Scientist: The target is a STAS/SEC14 domain-containing protein from Adhaeribacter: MIYFDKPFATIELEQENNLLVLTWHGFANSEEFQEARTKAVQLSRLHGIKRWVSNMKEMKAIRQADQEWSVNTWLPEFLTLNIEKWAIVVSDDMFNQMAMSSMMSKMRPRLPYPVEYFQDVNAARNWAVR

The starting nanobody, numbered sequentially rather than by an antibody scheme, is: QVQLVESGGGSVQPGGSLRLSCVVSGYPLSSLPVGWFRQVPGKGLEWVSGIIVGSSKTYYADSVKGRFTISQDNAKNTVYLQMNSLKPEDTAMYYCAAPPEDFDPNEEPYYWGKGTQVTVSS

Predicted structure:
């Protein structure tokens, strides 16, 4: 079921699999980026979601300020969730890959559960729900 | 408004060195990433290296790691690619690119330079 559907991002819940799939589409400005990430945490809390897929395949660059916001503001809220697995579908865009690497180098030591990288959303989803 | 201008290409023998420059105007270099890409005619673009200024982080493709060094000089709004131990397979048109500061989800415009040719041959 789709709970958020904007030109820059889509959030789907598969409640039978306790799964949230956040799919990014191209560019998102700071307001859009922060809205989608905040909504995903809110939906996860409301529905008791434990499995995440971040599908970044088609996502482009992430602004430096939003990378900093993710580490400093968003992550503390994300850590209040009882997430068990986080699958990331790697973007085809090298500026996105650089941004994700930079953010994850700061975030990963604080995450107490597996984070795995995939080239394909179906592989990511299958891993996350097991 | 935003322009990226590459320079420093040329012809060298295998084992030689070149330094490419990417002069950026209309873009706050100190806050946004810049990347180097290359293209051999008839092939797709290959990412070579990138720099994220605020984090002091640099990134390299496996094919150039240890041989190329990316750096920047914010006072000159310039990103450099120092290329050492050049090989014939490094022959390509080299481009610098940067993402826009203001994104539109319905547009995918990166800023690109016109390129500078690097030729490595005996």

Colleague: However plausible they look, the structures and binding effects here are all computed, not measured.

Scientist: What does Y59G do in the binder's CDR2?

Colleague: Computed binding goes down. Y59 rests against the target's M98, and glycine has no side chain to offer in its place. That loss is a likely cause, though the variant cannot be placed reliably on the target.

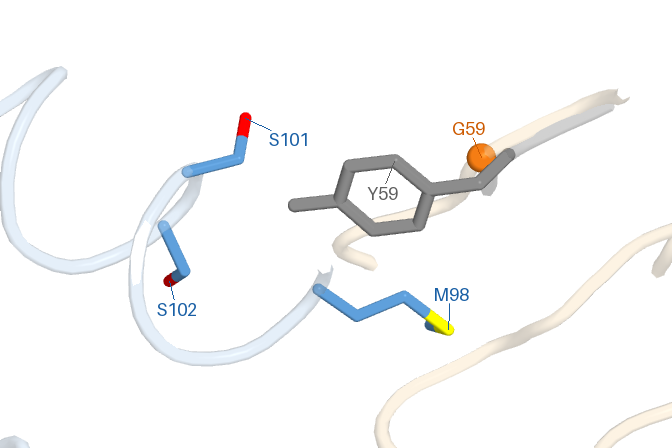
Y59G near target M98, S101 and S102, with the old side chain in gray, the new residue in orange and the target's residues in blue. Each close-up shows one of several predicted models, with close polar atoms joined by dashes; some don't hold up in repeat predictions, and the text doesn't count them.

Scientist: And F103L, in CDR3?

Colleague: Predicted affinity is about unchanged, so the starting design remains the baseline. F103 lies against the target's F27 and R63, whereas leucine only grazes F27. The full aromatic contact appears dispensable.

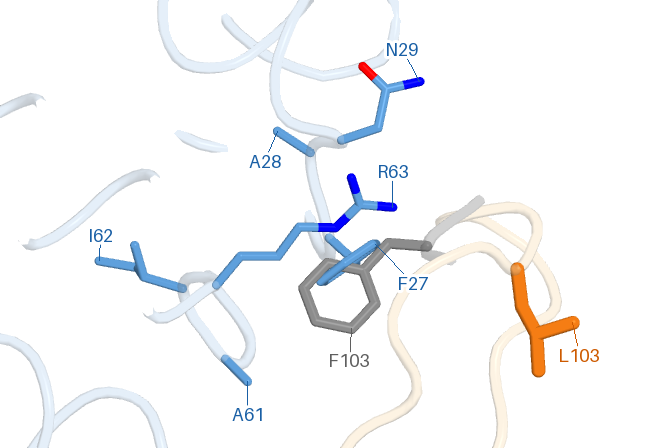
F103L with target F27, A61, I62 and R63.

Scientist: How about P99R, in the same loop?

Colleague: It comes out far behind in the prediction. P99 nestles against the target's A61 and F95. Where arginine would sit is uncertain, but a long, charged side chain probably suits this nonpolar spot poorly.

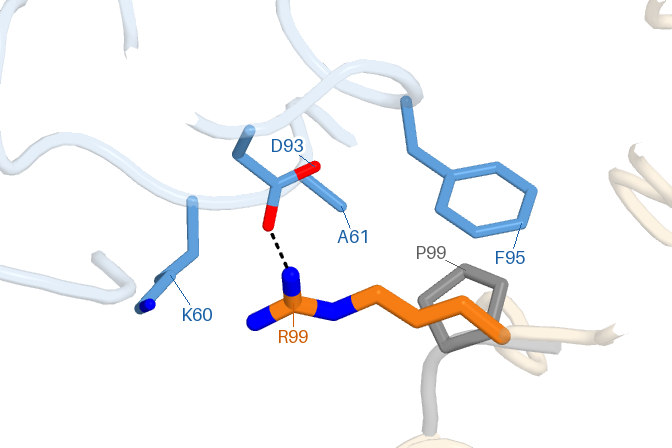
P99R with target K60, A61, D93 and F95.

Scientist: What happens with S55E in CDR2?

Colleague: Predicted affinity increases. Serine has no consistent contact with the target, while glutamate forms a hydrogen bond to its S102 and a salt bridge with its K106. The longer, acidic side chain seems to reach a positive charge that was going unused. S55E joins the baseline.

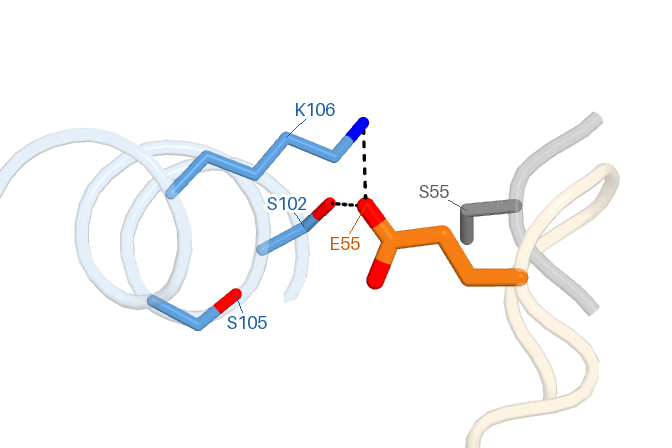
S55E beside target S102, S105 and K106.

Scientist: On that baseline, what does Y110K do in CDR3?

Colleague: The modelled interaction gets much weaker. Y110 sits among the target's F27, A61, D93 and F95, hydrogen bonding to D93 and the backbone of A61. The lysine variant has no dependable structure, but the chance of a charge pair with D93 apparently cannot make up for the ring and its hydroxyl.

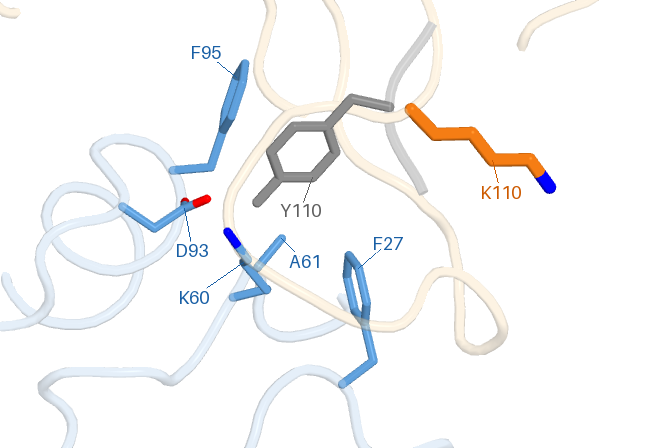
Y110K, laid onto the earlier design's pose, among target F27, A61, D93 and F95.

Scientist: And an aromatic replacement there, Y110W?

Colleague: That also underperforms badly in silico, and its placement is unresolved. Tryptophan is bulkier and lacks the hydroxyl, so I infer that the site around the target's A61 and D93 favors tyrosine's particular shape and hydrogen bonding.

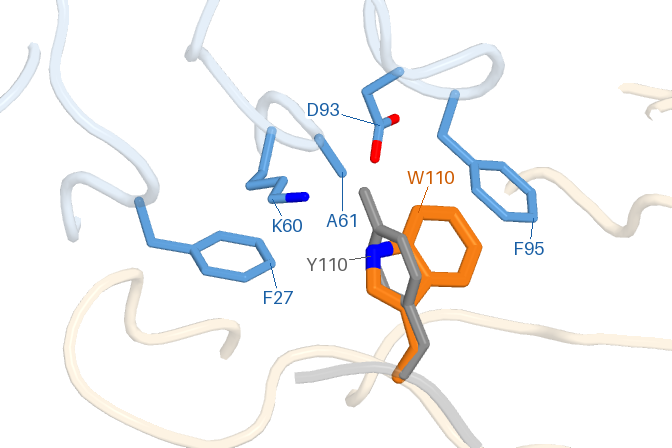
Y110W, overlaid on the earlier design's pose, with target F27, A61, D93 and F95.

Scientist: Back in CDR2, how does Y59K fare?

Colleague: It comes out behind in the prediction. In this baseline, Y59 touches the target's M98 and S101. Lysine keeps the M98 contact but loses S101, suggesting that a flexible chain covers this stretch of helix less well than a flat ring.

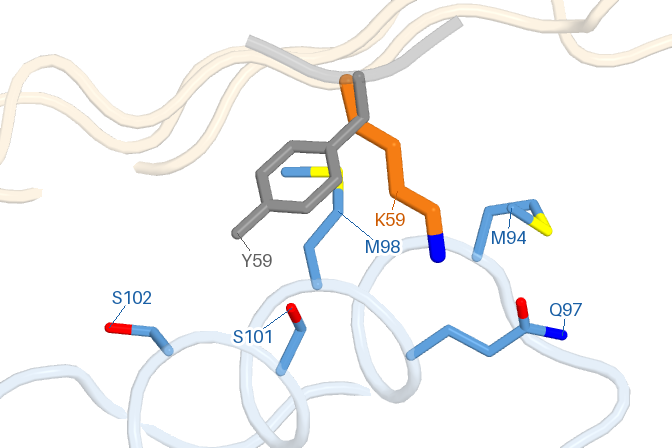
Y59K alongside target M94, M98, S101 and S102.

Scientist: What about F103Q in CDR3?

Colleague: Predicted affinity decreases. Glutamine still meets the target's F27, as phenylalanine does. Elsewhere, the binder's Y59 gains a hydrogen bond to the backbone of target M98, while its Y110 loses contact with target A61. Since leucine is tolerated, position 103 may prefer a nonpolar side chain, though those other shifts blur the explanation.

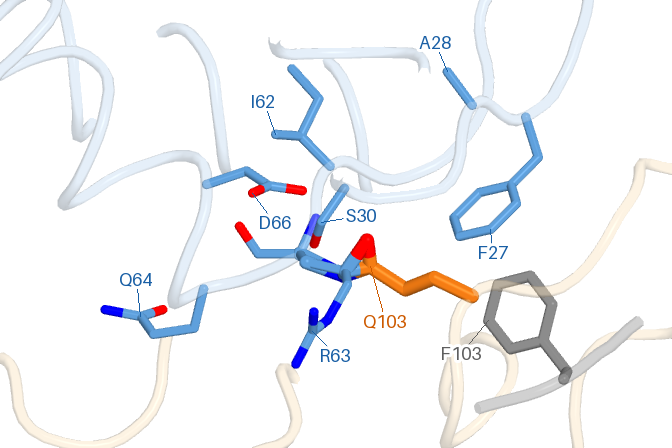
F103Q, with the old binder laid onto the new pose, near target F27, I62, R63 and Q64.

Scientist: And P99E, in that loop too?

Colleague: Computed binding goes down sharply. The geometry is too uncertain to say what replaces proline's contacts with the target's A61 and F95. With either charge disfavored, the cause may be the loss of a compact nonpolar ring that also restrains the loop's backbone.

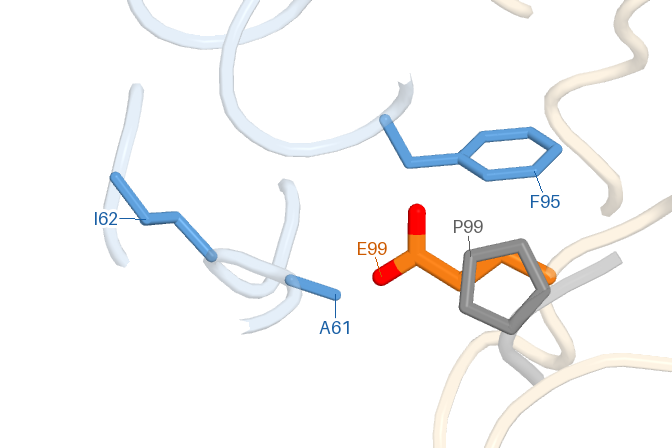
P99E next to target A61, I62 and F95.

Scientist: What does G54R do in CDR2?

Colleague: The modelled interaction gets stronger. Glycine has no lasting contact, whereas arginine lies against the target's Q64 and forms a salt bridge with its E68. Its length and positive charge plausibly extend the interface to this acidic site. The baseline now carries G54R+S55E.

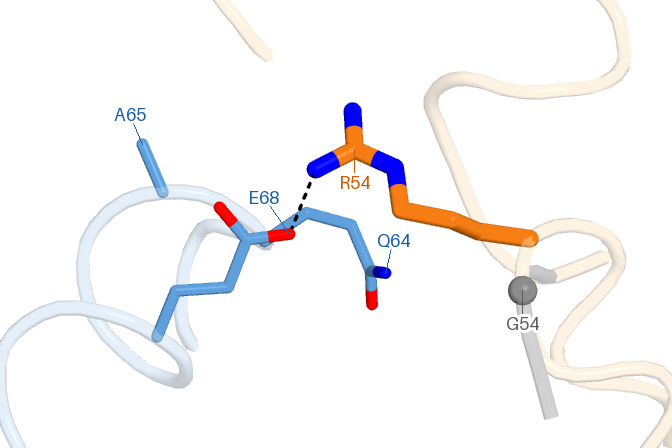
G54R with target Q64, A65 and E68.

Scientist: How about G50S, also in CDR2?

Colleague: Predicted affinity decreases steeply. G50 only brushes the target's M98, and serine makes fuller contact with it. However, binder Y59 loses its packing against target S101, as does binder E101 against target R63. Even a small side chain here may nudge the surrounding interface out of position.

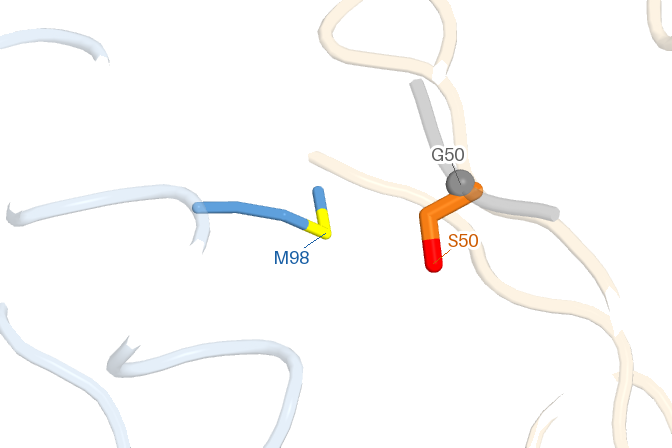
G50S beside target M98.

Scientist: And P99W in CDR3?

Colleague: It underperforms by a wide margin in silico, with no trustworthy arrangement of the complex. Tryptophan is largely nonpolar, so charge alone cannot explain the results at this position. Proline's small size against the target's A61 and F95, or its hold on the loop's shape, would fit all three replacements.

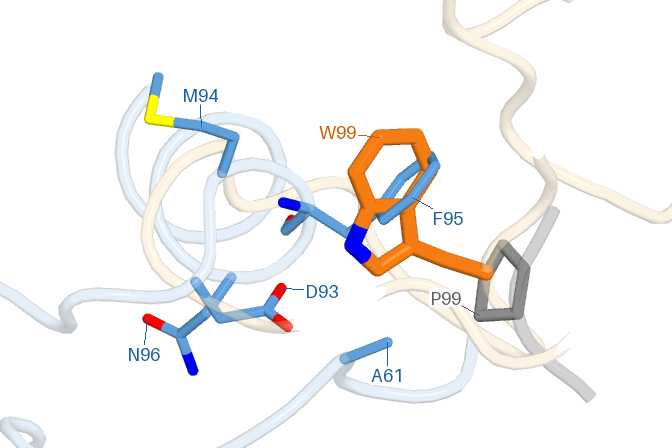
P99W, laid onto the earlier design's pose, near target A61, D93, M94 and F95.

Scientist: What happens with G50M in CDR2?

Colleague: The modelled interaction gets far weaker. Methionine's contacts cannot be assigned with confidence. Taken with serine, the result suggests that there is little room beside the target's M98, or that the binder's backbone needs glycine here.

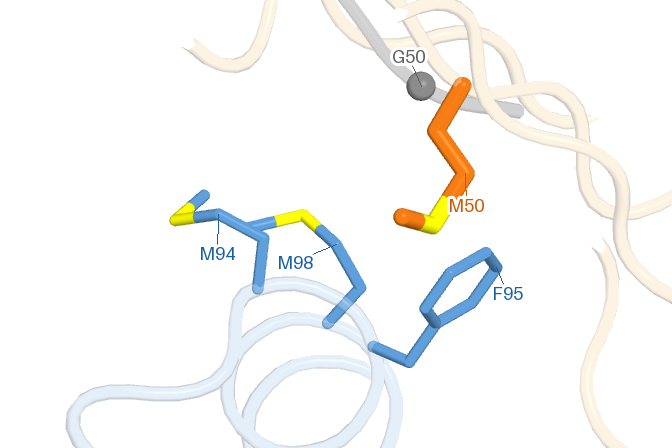
G50M with target M94, F95 and M98.

Scientist: What about the charge reversal K57E in CDR2?

Colleague: This variant comes out ahead in the prediction. K57 hydrogen bonds to the target's S105 but sits near its K106, another positive charge. Glutamate instead forms a salt bridge with K106, and both touches and hydrogen bonds to target S102. Turning repulsion into attraction is the likeliest reason.

Other binder residues adjust too. Y59 gains a hydrogen bond to the target's S102 backbone, while E55 loses its bond to S102. F103 picks up target A61 but loses a backbone hydrogen bond to target R63, and E101 no longer packs against R63. The baseline becomes G54R+S55E+K57E.

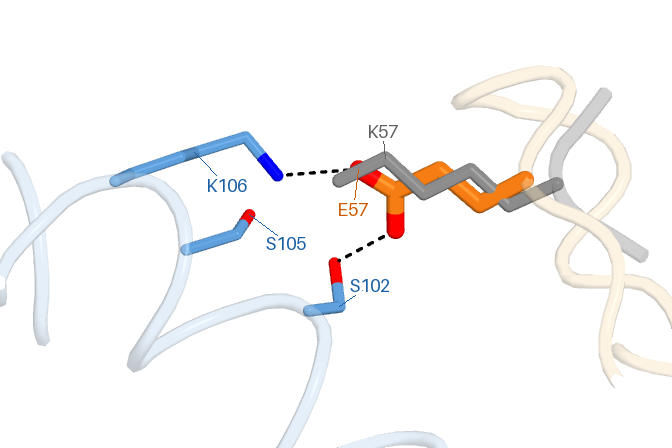
K57E beside target S102, S105 and K106.

Scientist: How does Y59T fare, just along the loop?

Colleague: Computed binding goes down a long way. Y59 now covers the target's M98 and S101 and bonds to its S102 backbone, while threonine scarcely reaches M98. Binder E57 also loses its salt bridge to target K106, and binder Y110 takes over from F103 against target A61. As with glycine and lysine, losing the ring probably matters, and here the disturbance seems to spread to a neighbor.

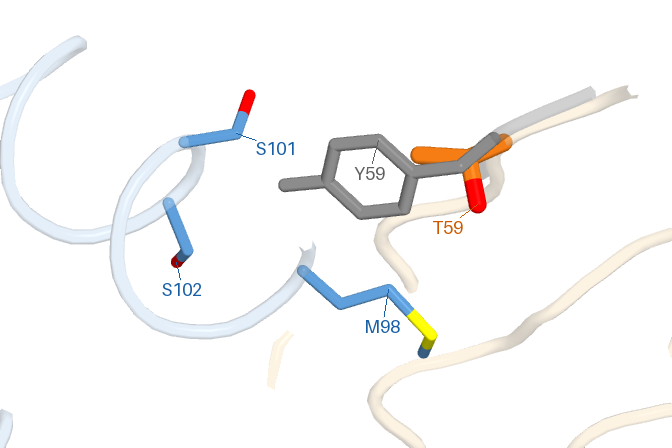
Y59T near target M98, S101 and S102.

Scientist: And Y110N in CDR3?

Colleague: Predicted affinity decreases. Asparagine keeps contact with the target's F95 but gives up F27 and the hydrogen bonds to D93 and the A61 backbone. Binder F103 also loses target A61. Those losses plausibly explain the drop, though the contacts do not show why it is milder than with lysine or tryptophan.

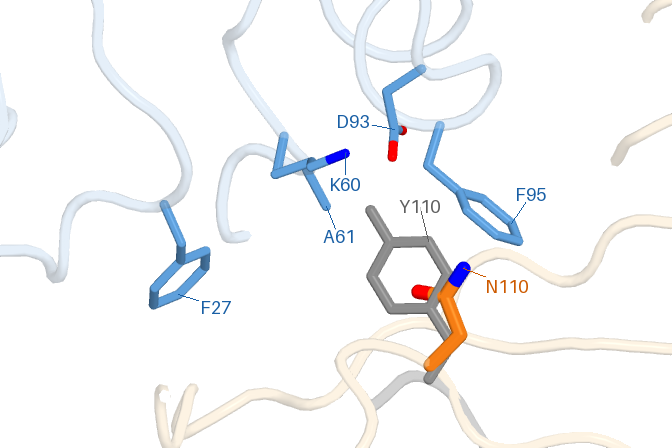
Y110N among target F27, A61, D93 and F95.

Scientist: What does E55S do, restoring the original CDR2 residue?

Colleague: Computed binding stays about level, and the baseline keeps E55. Serine gives up the salt bridge with the target's K106 but also removes a negative charge near its E68, and binder Y110 regains target A61. These effects may cancel, and with binder E57 now pairing with K106, E55 may matter less than it did.

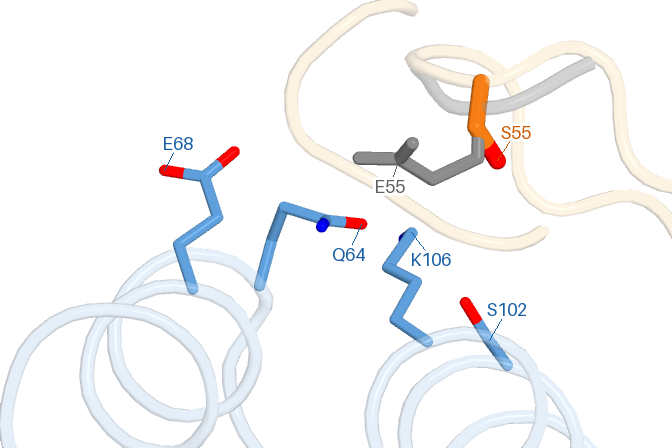
E55S with target Q64, E68, S102 and K106.

Scientist: Which design is best overall?

Colleague: G54R+S55E+K57E, which far outperforms the starting design in silico and has a confidently predicted interface: QVQLVESGGGSVQPGGSLRLSCVVSGYPLSSLPVGWFRQVPGKGLEWVSGIIVRESETYYADSVKGRFTISQDNAKNTVYLQMNSLKPEDTAMYYCAAPPEDFDPNEEPYYWGKGTQVTVSS

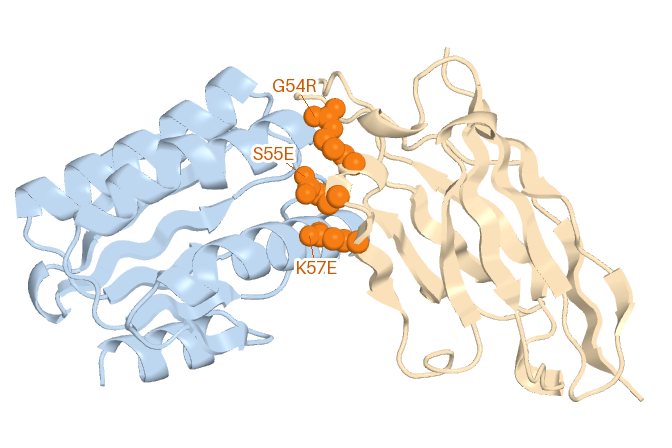
The whole final complex, with the target in pale blue, the binder in pale orange and the side chains changed by G54R+S55E+K57E as orange spheres.

Scientist: So what does this target want from a binder?

Colleague: The predictions favor a closely fitted nonpolar core. The binder's P33, F37, A97, P99 and Y110 gather around the target's F95, its W47 covers target M94, and its I52 and Y59 cover target M98. Among the residues tried, the binder does best with tyrosine at 59 and 110, combining packing with hydrogen bonds, compact proline at 99 and glycine at 50. Position 103, beside target F27, accepts phenylalanine or leucine.

Around that core, the predictions favor complementary charges: arginine at binder position 54 for target E68, and glutamate at 57 for target K106, after which glutamate at 55 appears optional. Binder D102 pairs with target R63, though no variant tests it. The things to avoid, as modelled, are lysine at 57, an added side chain at 50, charge or bulk at 99, polar glutamine at 103, and replacing either tyrosine, even with tryptophan at 110.